# Mutating an antibody Fv against a molybdopterin synthase sulfur carrier subunit

The target was the molybdopterin synthase sulfur carrier subunit from Planctomycetota: MQDNAMQIDPTPLARGNATLRISLFAGMADLAGCRAVEIEWAGGSVALLRSSLAAALPAIEPLLGRSAVAVGGVYATNEATVPCDAEVAIIPPVSGG

The starting Fv, numbered sequentially along each chain: VH: QVQLQQSGPELEKPGASVKISCKASGYDITDEPMNWVKQSHGKSLEWIGLIILGYDIISYNQKFRGKATLTVDKSSSTAYMDLLSLTSEDSAVYFCARRDLDDMEYDYWGSGTPVTVSS VL: DIELTQSPAIMSASPGEKVTMTCSASSSSDIVHWYQQKSGTSPKRWIYDVSNLASGVPGRFSGSGSGNSYSLTISSVEAEDDATYYCQQIKNGKATFGSGTKVEIK

Co-folded model of the target and the binder:
């Protein structure tokens, strides 16, 4: 289980932009055409992450809602927090008819 | 062994429609993206679109929206492409091709279906 | 939109010569594939994920590159290598094929 690796910065306006690297697998990677994507991320919910990804990569939107999000190697709910330094993966459902 | 068997050559008049088939064997057609590719005489390859039946996903190259319609009949393991309102610019060889989800490559191709639209 | 420009469009080579062709992408990519197409046939997978040879592809073929520039090299061409070679990538759901390099063996 991964802890939130946040360090409280007493001057948050002094921080630069954070870049979140998101791993994509199987049908998600296929739709995106890449195995990882980087987005600017200041923190937020898994739900916000999904909408940010859909905006950056519209082609993956049809599968995003059915895909699991792992934060720090642990599946997360849409309400869970994704820190700006998280390890994130998007895992689509098994393809089947 | 995976095979993609395409329907034979088509000769059509302008304004007609044609339905091209691609029968898949050796795997479950719902498991991998089925793609269609156009090759005009002596020219490069143009991606038309894909269907991933297992995800209920159909995606088109914008250039071919309204021109091509992709379907799959799971019971016959056959993918179809309908080409509508044919013009001479639609004269080409059309390939079906499976895209492997893991490597994202087109690992198996059909033999191609020539379509000729004559005035 | 993504464009894949291949150079040269056409080349001639004698058996035993080394040939190299390039694929320039307008958008950076991690994943580029190559296909071989002989006249009158369908394309065949040849090199996948930049540098991996498909099953049955002779060891004289190699692929390399990163970012916006990729190459396919044949270390010592043979008569059966007479074909057109296409690079290809997928980005944001769209597959794009390169313009092709036709290799003619004398």
């Amino acid at each position: 289980m991964q802890d939130n690796a946040m360090q409280i910065d007493p001057t948050p306006l002094a921080r630069g932009n954070a870049t979140l690297r998101i791993s994509l697998f199987a049908g998600m990677a296929d739709l995106a055409g890449c195995r990882a994507v980087e987005i600017e991320w200041a923190g937020g919910s898994v739900a916000l992450l999904r909408s940010s990804l859909a905006a950056a990569l519209p082609a993956i939107e049809p599968l995003l809602g059915r895909s699991a999000v792992a934060v720090g190697g642990v599946y997360a709910t849409n309400e869970a927090t994704v820190p700006c330094d998280a390890e994130v993966a998007i895992i689509p459902p098994v393809s089947g008819g | 062994q995976v095979q993609l068997q395409q329907s034979g050559p088509e000769l059509e008049k302008p304004g007609a429609s044609v339905k091209i088939s691609c029968k898949a064997s050796g795997y479950d057609i719902t498991d991998e993206p089925m793609n269609w590719v156009k090759q005009s005489h002596g020219k490069s390859l143009e991606w038309i679109g894909l269907i991933i039946l297992g995800y209920d996903i159909i995606s088109y190259n914008q250039k071919f929206r309204g021109k091509a319609t992709l379907t799959v009949d799971k019971s016959s393991s056959t993918a179809y492409m309908d080409l509508l309102s044919l013009t001479s610019e639609d004269s080409a060889v059309y390939f079906c091709a499976r895209r492997d989800l893991d490597d994202m490559e087109y690992d198996y191709w059909g033999s191609g279906t020539p379509v000729t639209v004559s005035s | 939109d993504i464009e894949l420009t291949q150079s040269p469009a056409i080349m001639s080579a004698s058996p035993g010569e080394k040939v190299t062709m390039t694929c320039s992408a307008s958008s950076s990519s991690d994943i580029v594939h190559w296909y071989q197409q002989k006249s009158g046939t369908s394309p065949k997978r040849w090199i996948y994920d930049v540098s991996n040879l498909a099953s049955g592809v002779p060891g004289r073929f190699s692929g390399s590159g990163s970012g916006n520039s990729y190459s396919l090299t044949i270390s010592s061409v043979e008569a059966e290598d007479d074909a057109t070679y296409y690079c290809q990538q997928i980005k944001n759901g769209k597959a794009t094929f390169g313009s092709g390099t036709k290799v003619e063996i004398k």

All structures here were computed, so every effect on binding is a prediction and not a measurement.

## VH Asp28Thr/Glu32Lys/Gly54Ala

VH Asp28Thr/Glu32Lys/Gly54Ala was expected to weaken binding relative to the starting design, the first template. Asp28 and Glu32 in CDR-H1 had made no lasting target contact, while Gly54 in CDR-H2 had only grazed the target's Ser95 and Gly96. The candidate could not be placed reliably, and those sparse contacts did not explain the loss.

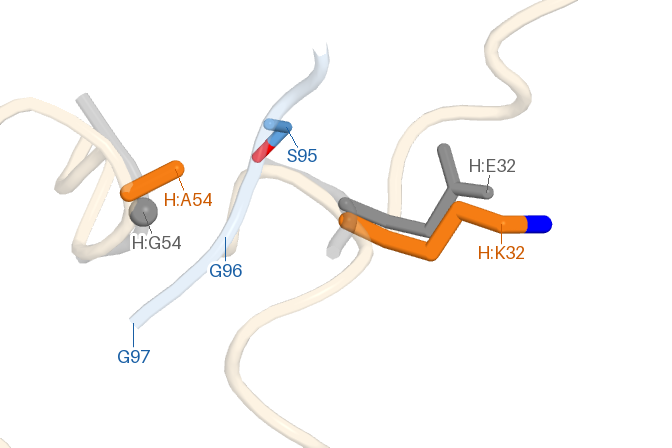
VH Gly54Ala and Glu32Lys overlaid on the template's pose near target Ser95, Gly96 and Gly97, with old side chains gray, new ones orange and target residues blue. Only one of the repeated predictions is pictured each time, with dashes for its possible hydrogen bonds; the description keeps to bonds found in a majority of the models.

## VH Met104Gly with VL Ile31Leu/Ile90Val

The VH Met104Gly, VL Ile31Leu/Ile90Val mutant honestly looked like a step backward in the predictions. Met104 in CDR-H3 had lain against the target's Ala29, Asp30, Gly33 and Arg35. Ile31 in CDR-L1 had touched target Cys34 and Arg35, and Ile90 in CDR-L3 had touched Gly33. No dependable pose emerged, perhaps because so much packing was removed or reshaped at once.

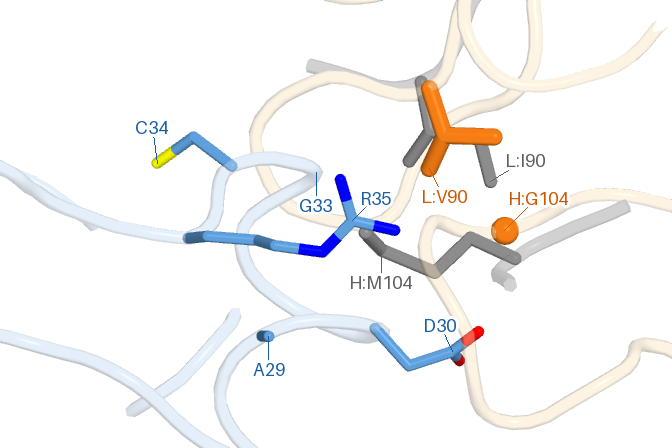
VH Met104Gly and VL Ile90Val overlaid on the template's pose near target Ala29, Asp30, Gly33 and Arg35.

## VH Pro33Ala with VL Asn92Val/Gly93Leu

As for VH Pro33Ala with VL Asn92Val/Gly93Leu, the candidate was predicted to bind far more loosely. Pro33 had just brushed the target's Asp30. In CDR-L3, Asn92 and Gly93 had made main-chain hydrogen bonds to target Ala32 and Leu31, respectively. Such bonds depend on loop shape, but without a credible pose no single mutation could be blamed.

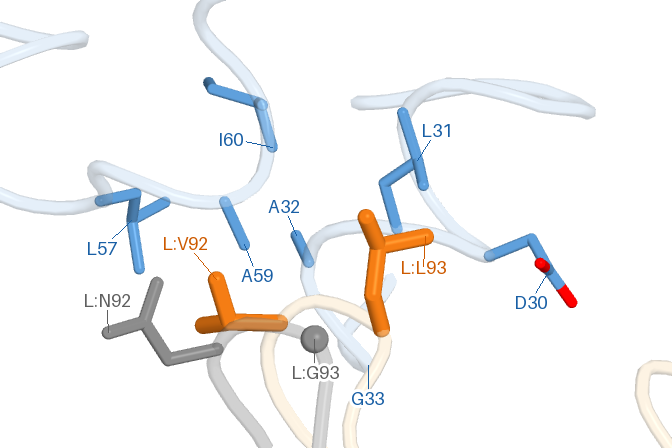
VL Asn92Val and Gly93Leu overlaid on the template's pose near target Leu31, Ala32, Ala59 and Ile60.

## VH Asp102Ser with VL Asn92Arg

Engineered into the template, VH Asp102Ser with VL Asn92Arg tightened predicted binding, and both were carried forward. Position 102 in CDR-H3 traded a backbone hydrogen bond to the target's Arg35 for glancing contact with Ala26, Gly27 and Pro92. VL Arg92 kept the main-chain bond to target Ala32.

The pose also shifted. VH Leu101 gained a main-chain bond to target Gly27 and contact with Leu63. VH Tyr55 lost its hydrogen bonds to target Arg66 and Pro93 and leaned on Arg66 instead, while VH Ile57 left target Leu31. The gain may have come from this reseating, and neither mutation could claim it alone.

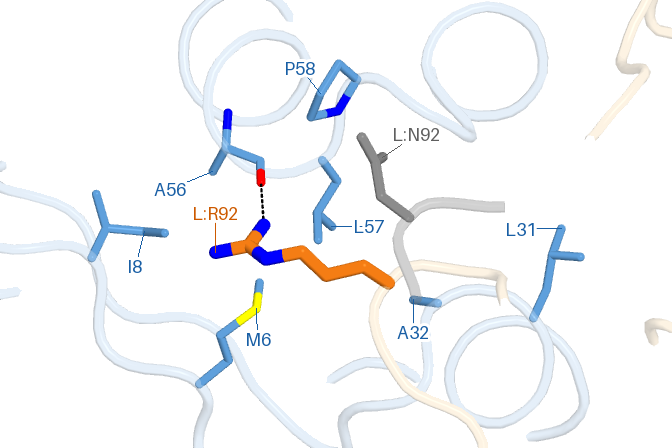
VL Asn92Arg with target Leu31, Ala32, Ala56, Leu57 and Pro58.

## VH Met104Leu

Next came VH Met104Leu, which diminished modeled binding. Methionine had rested on the target's Ala29 and Asp30, whereas the shorter, branched leucine met Ala26 and Asp30. VH Leu101 picked up packing on target Gly27, but VL Ile90 lost Gly33. In this template, that exchange was apparently a poor one.

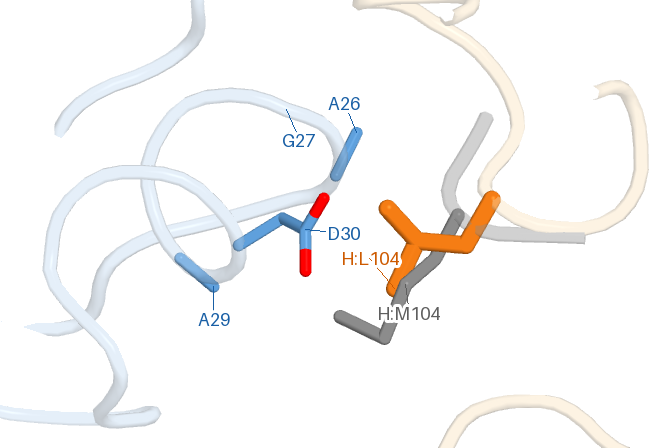
VH Met104Leu with target Ala26, Gly27, Ala29 and Asp30.

## VH Tyr55Leu/Ser102Asp

VH Tyr55Leu/Ser102Asp was expected to weaken binding greatly, and it yielded no reliable pose. Tyr55 in CDR-H2 had lain against the target's helical Leu63 and Arg66, and a broad ring can cover such side chains better than leucine can. Losing it was a plausible cause, although restoring a charge at 102 could also have contributed.

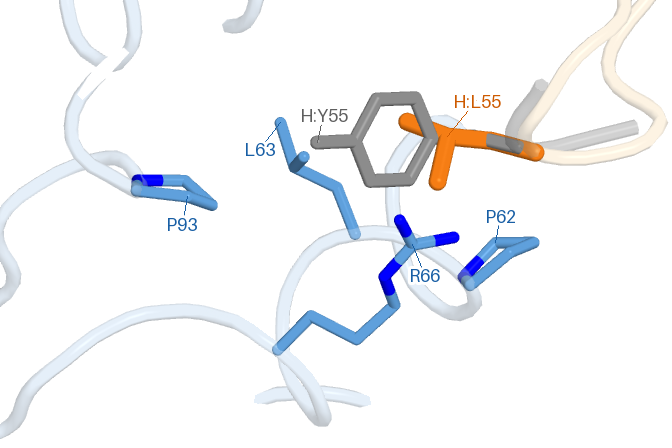
VH Tyr55Leu overlaid on the template's pose near target Pro62, Leu63, Arg66 and Pro93.

## VL Gly93Leu

Frankly, the VL Gly93Leu mutant looked like a large improvement in the predictions, and it became the template. Glycine had offered only main-chain bonds to the target's Leu31 and Ala32. Leucine kept the bond to Leu31 and nestled against target Leu31, Ala59 and Ile60, probably burying a hydrophobic patch that glycine could not reach.

Nearby, VL Asp30 and Arg92 gained main-chain bonds to target Gly33 and Leu31, respectively, and VL Ile90 settled onto Leu31. Contacts with target Leu63, Ala29 and Cys34 were lost by VH Leu101, VH Met104 and VL Ile31, in that order. The same leucine had appeared in an earlier losing candidate, showing how a combination can hide a useful mutation.

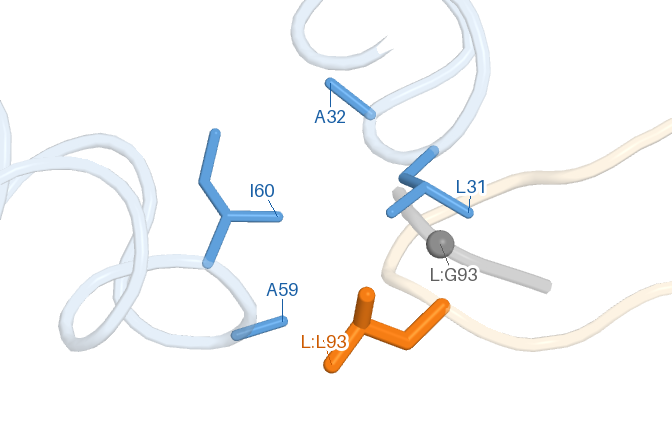
VL Gly93Leu with target Leu31, Ala32, Ala59 and Ile60.

## VH Tyr55Ala/Arg99Lys with VL Leu93Lys

With VH Tyr55Ala/Arg99Lys and VL Leu93Lys, the Fv was predicted to bind much more loosely, and in a different pose. Position 55 left the target's Pro62, Leu63 and Arg66 and merely skimmed Leu48 and Ser52. The salt bridge from position 99 in CDR-H3 moved from target Asp30 to Glu61, and Lys93 left the hydrophobic patch for target Ala55. Altering these anchors together likely left too little to hold the original site.

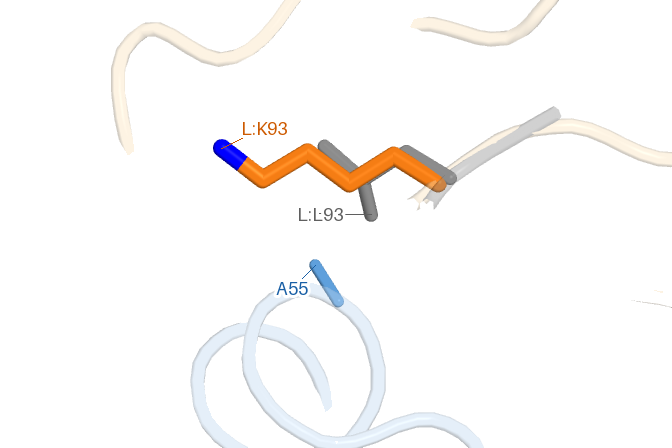
VL Leu93Lys beside target Ala55, with the old binder overlaid on the new pose.

## VL Ile31Leu

Introduced alone, VL Ile31Leu sharply loosened predicted binding. Isoleucine had touched the target's Ala29 and Arg35, while leucine touched Ala29 and Gly33. Neighboring VL Asp30 lost its main-chain bond to target Gly33, suggesting that, in this template, moving the side chain's branch point unsettled CDR-L1.

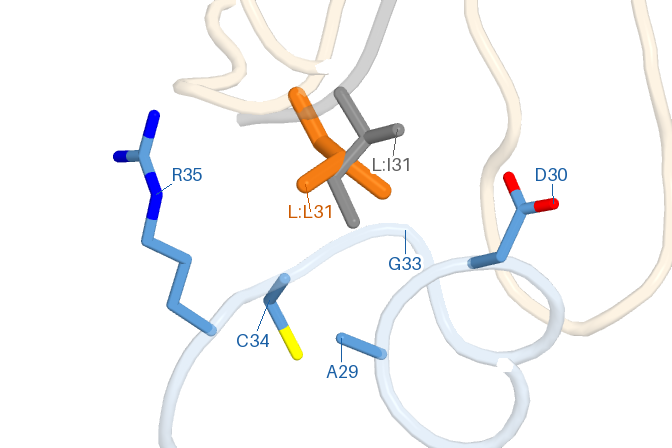
VL Ile31Leu with target Ala29, Asp30, Gly33, Cys34 and Arg35.

## VH Met104Leu on the VL Leu93 template

Here VH Met104Leu was examined again, and modeled binding was essentially unaffected. Both side chains met the target's Ala26 and Asp30, and VL His33 gained contact with that aspartate. Methionine had already left Ala29, which may be why leucine now cost nothing. The template stayed as it was.

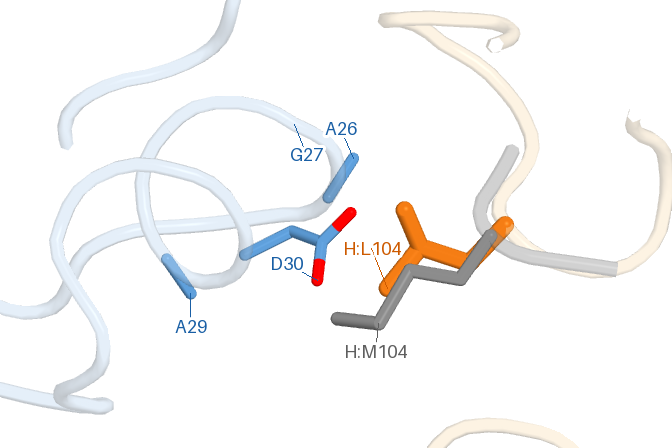
VH Met104Leu with target Ala26, Gly27, Ala29 and Asp30.

## VL Ile90Met

VL Ile90Met was expected to leave binding about as it was, and it was not kept. Isoleucine had touched the target's Asp30 and Leu31, while methionine touched only Leu31. Nonpolar contact with that leucine seemed to be the part that mattered.

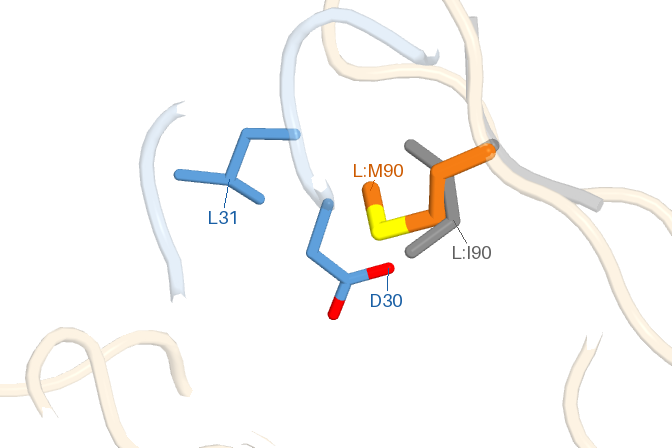
VL Ile90Met with target Asp30 and Leu31.

## VH Met104Tyr with VL Ile31Arg/Leu93Trp

The VH Met104Tyr, VL Ile31Arg/Leu93Trp mutant looked, in all honesty, like a big step backward in predicted binding. Met104 had fitted against the target's Ala26 and Asp30, Ile31 against Ala29 and Arg35, and Leu93 against the patch around Leu31. No convincing pose was found. The larger side chains may have crowded the interface, and the new arginine may have repelled target Arg35.

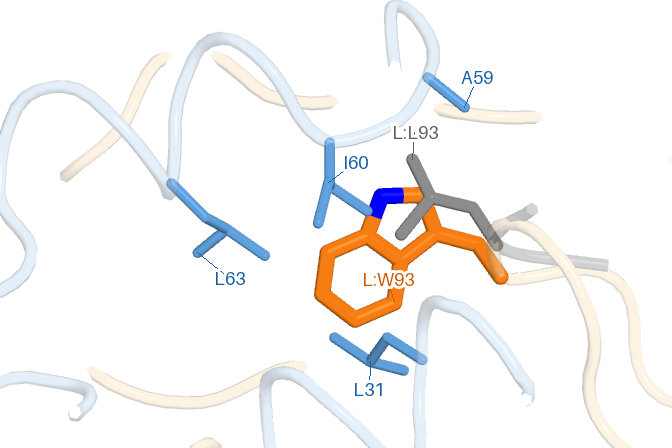
VL Leu93Trp overlaid on the template's pose near target Leu31, Ala59, Ile60 and Leu63.

## VH Met104Leu with VL Ile31Leu

Regarding VH Met104Leu with VL Ile31Leu, the prediction was much looser binding, with no trustworthy pose. The original residues had met the target's Ala26 and Asp30, and its Ala29 and Arg35, respectively. On this template Leu104 alone had been neutral and Leu31 alone very costly, making the VL mutation the likelier cause.

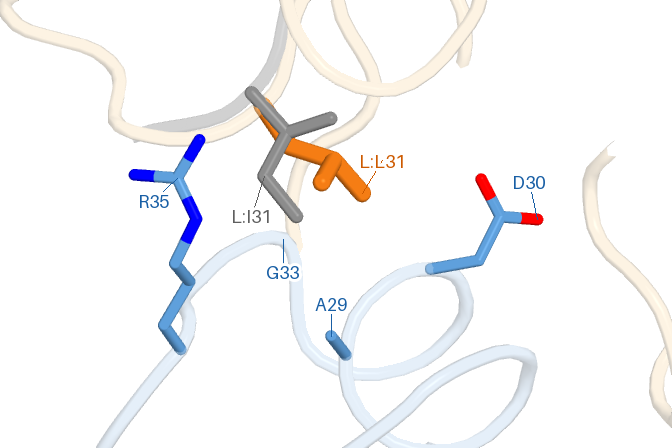
VL Ile31Leu with target Ala29, Asp30, Gly33 and Arg35.

## VH Met104Leu with VL Arg92Asn/Lys94Leu

Built into the template, VH Met104Leu with VL Arg92Asn/Lys94Leu tightened predicted binding, and all three were carried forward. Leu104 still met the target's Ala26 and Asp30. The restored Asn92, like arginine, made main-chain bonds to target Leu31 and Ala32 and touched Ala59. Neither side chain at 94 held a steady contact.

These unchanged contacts did not explain the gain. Since Leu104 alone had been neutral, the CDR-L3 mutations, which removed two positive charges, may have helped indirectly.

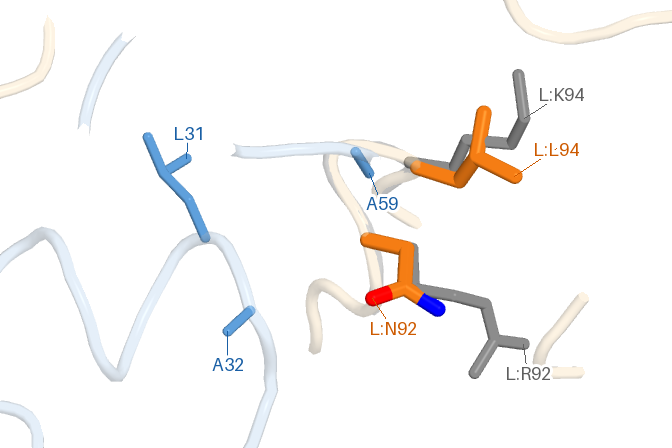
VL Arg92Asn and Lys94Leu with target Leu31, Ala32 and Ala59.

## VH Tyr55Val/Leu101Phe

When VH Tyr55Val/Leu101Phe was examined, modeled binding was diminished. Phe101 kept the main-chain bond to the target's Gly27 and added packing on Gly27, Leu31, Leu63 and Pro92. Val55, however, reached only target Pro62 and Arg66, giving up tyrosine's contact with Leu63 and Pro93. VH Asp31 also lost a hydrogen bond to target Gly96, and VL Leu93 slipped off Ala59. The new ring's contacts apparently could not offset these losses.

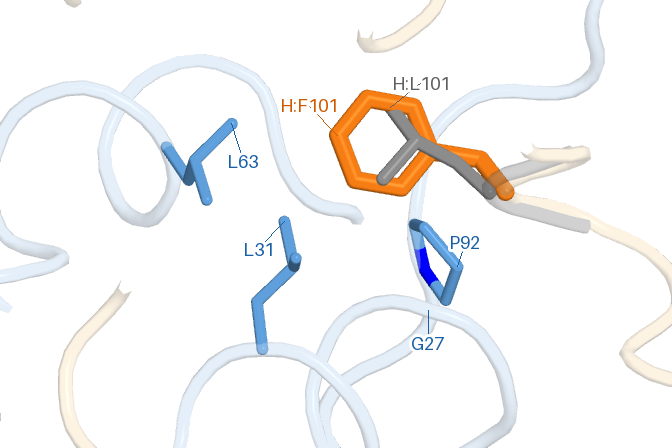
VH Leu101Phe with target Gly27, Leu31, Leu63 and Pro92.

## VL Ile31Leu on the VL Asn92/Leu94 template

This time VL Ile31Leu was expected to leave binding roughly unchanged, and it was not adopted. Isoleucine touched only the target's Ala29, while leucine also reached Asp30 and Arg35. VL Asp30 kept its bond to target Gly33, which suggested that the earlier penalty depended on the surrounding loops.

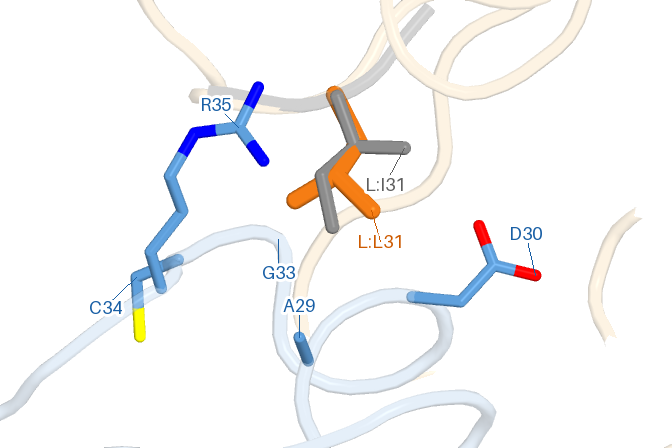
VL Ile31Leu with target Ala29, Asp30, Gly33, Cys34 and Arg35.

## VH Leu104Lys with VL Ile31Tyr

Honestly, the VH Leu104Lys, VL Ile31Tyr mutant looked like a major setback in the predictions. Leu104 had rested on the target's Ala26 and Asp30, and Ile31 on Ala29. Lysine might in principle have paired with that aspartate, but no reliable pose emerged. Charge or bulk may have been unwelcome against these small alanines.

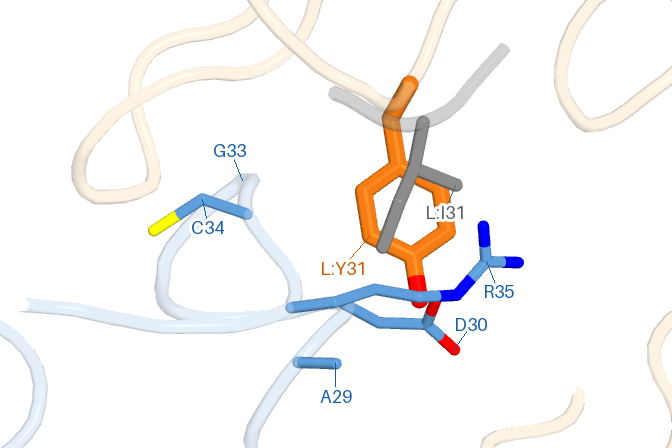
VL Ile31Tyr overlaid with target Ala29, Asp30, Gly33, Cys34 and Arg35.

## What this target wants from a binder

The best design carried VH Asp102Ser/Met104Leu and VL Gly93Leu/Lys94Leu. It had a confidently modeled interface and was predicted to bind far better than the start.

Its sequence: VH: QVQLQQSGPELEKPGASVKISCKASGYDITDEPMNWVKQSHGKSLEWIGLIILGYDIISYNQKFRGKATLTVDKSSSTAYMDLLSLTSEDSAVYFCARRDLSDLEYDYWGSGTPVTVSS VL: DIELTQSPAIMSASPGEKVTMTCSASSSSDIVHWYQQKSGTSPKRWIYDVSNLASGVPGRFSGSGSGNSYSLTISSVEAEDDATYYCQQIKNLLATFGSGTKVEIK

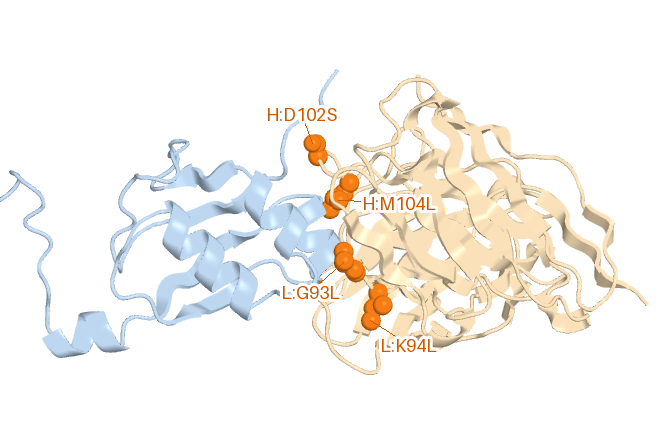
The final complex, with the target pale blue, the binder pale orange and side chains that differ from the start as orange spheres.

The predictions most clearly favored leucine at VL 93, against the target's Leu31, Ala59 and Ile60. They also favored keeping VH Tyr55, which shared the surface around target Pro62 and Leu63 with VH Ile57. Every candidate with a smaller residue at 55 fared worse, though always with other mutations present. Medium-sized nonpolar side chains suited VH 104, VL 31 and VL 90, with isoleucine the safer choice at VL 31.

The favored design met the target's charges with opposite ones, pairing VH Arg99 with target Asp30 and VL Asp49 with target Arg35. Main-chain hydrogen bonds linked VH Leu101 to target Gly27, VL Asn92 and Leu93 to the Leu31–Ala32 stretch, and VL Asp30 to Gly33, so those loop shapes appeared worth preserving.

The predictions disfavored combinations that put charged or bulky aromatic residues at VH 104, VL 31 or VL 93, or that changed several anchors at once. Even conservative mutations fared differently as the template changed, so each was best judged in its current surroundings.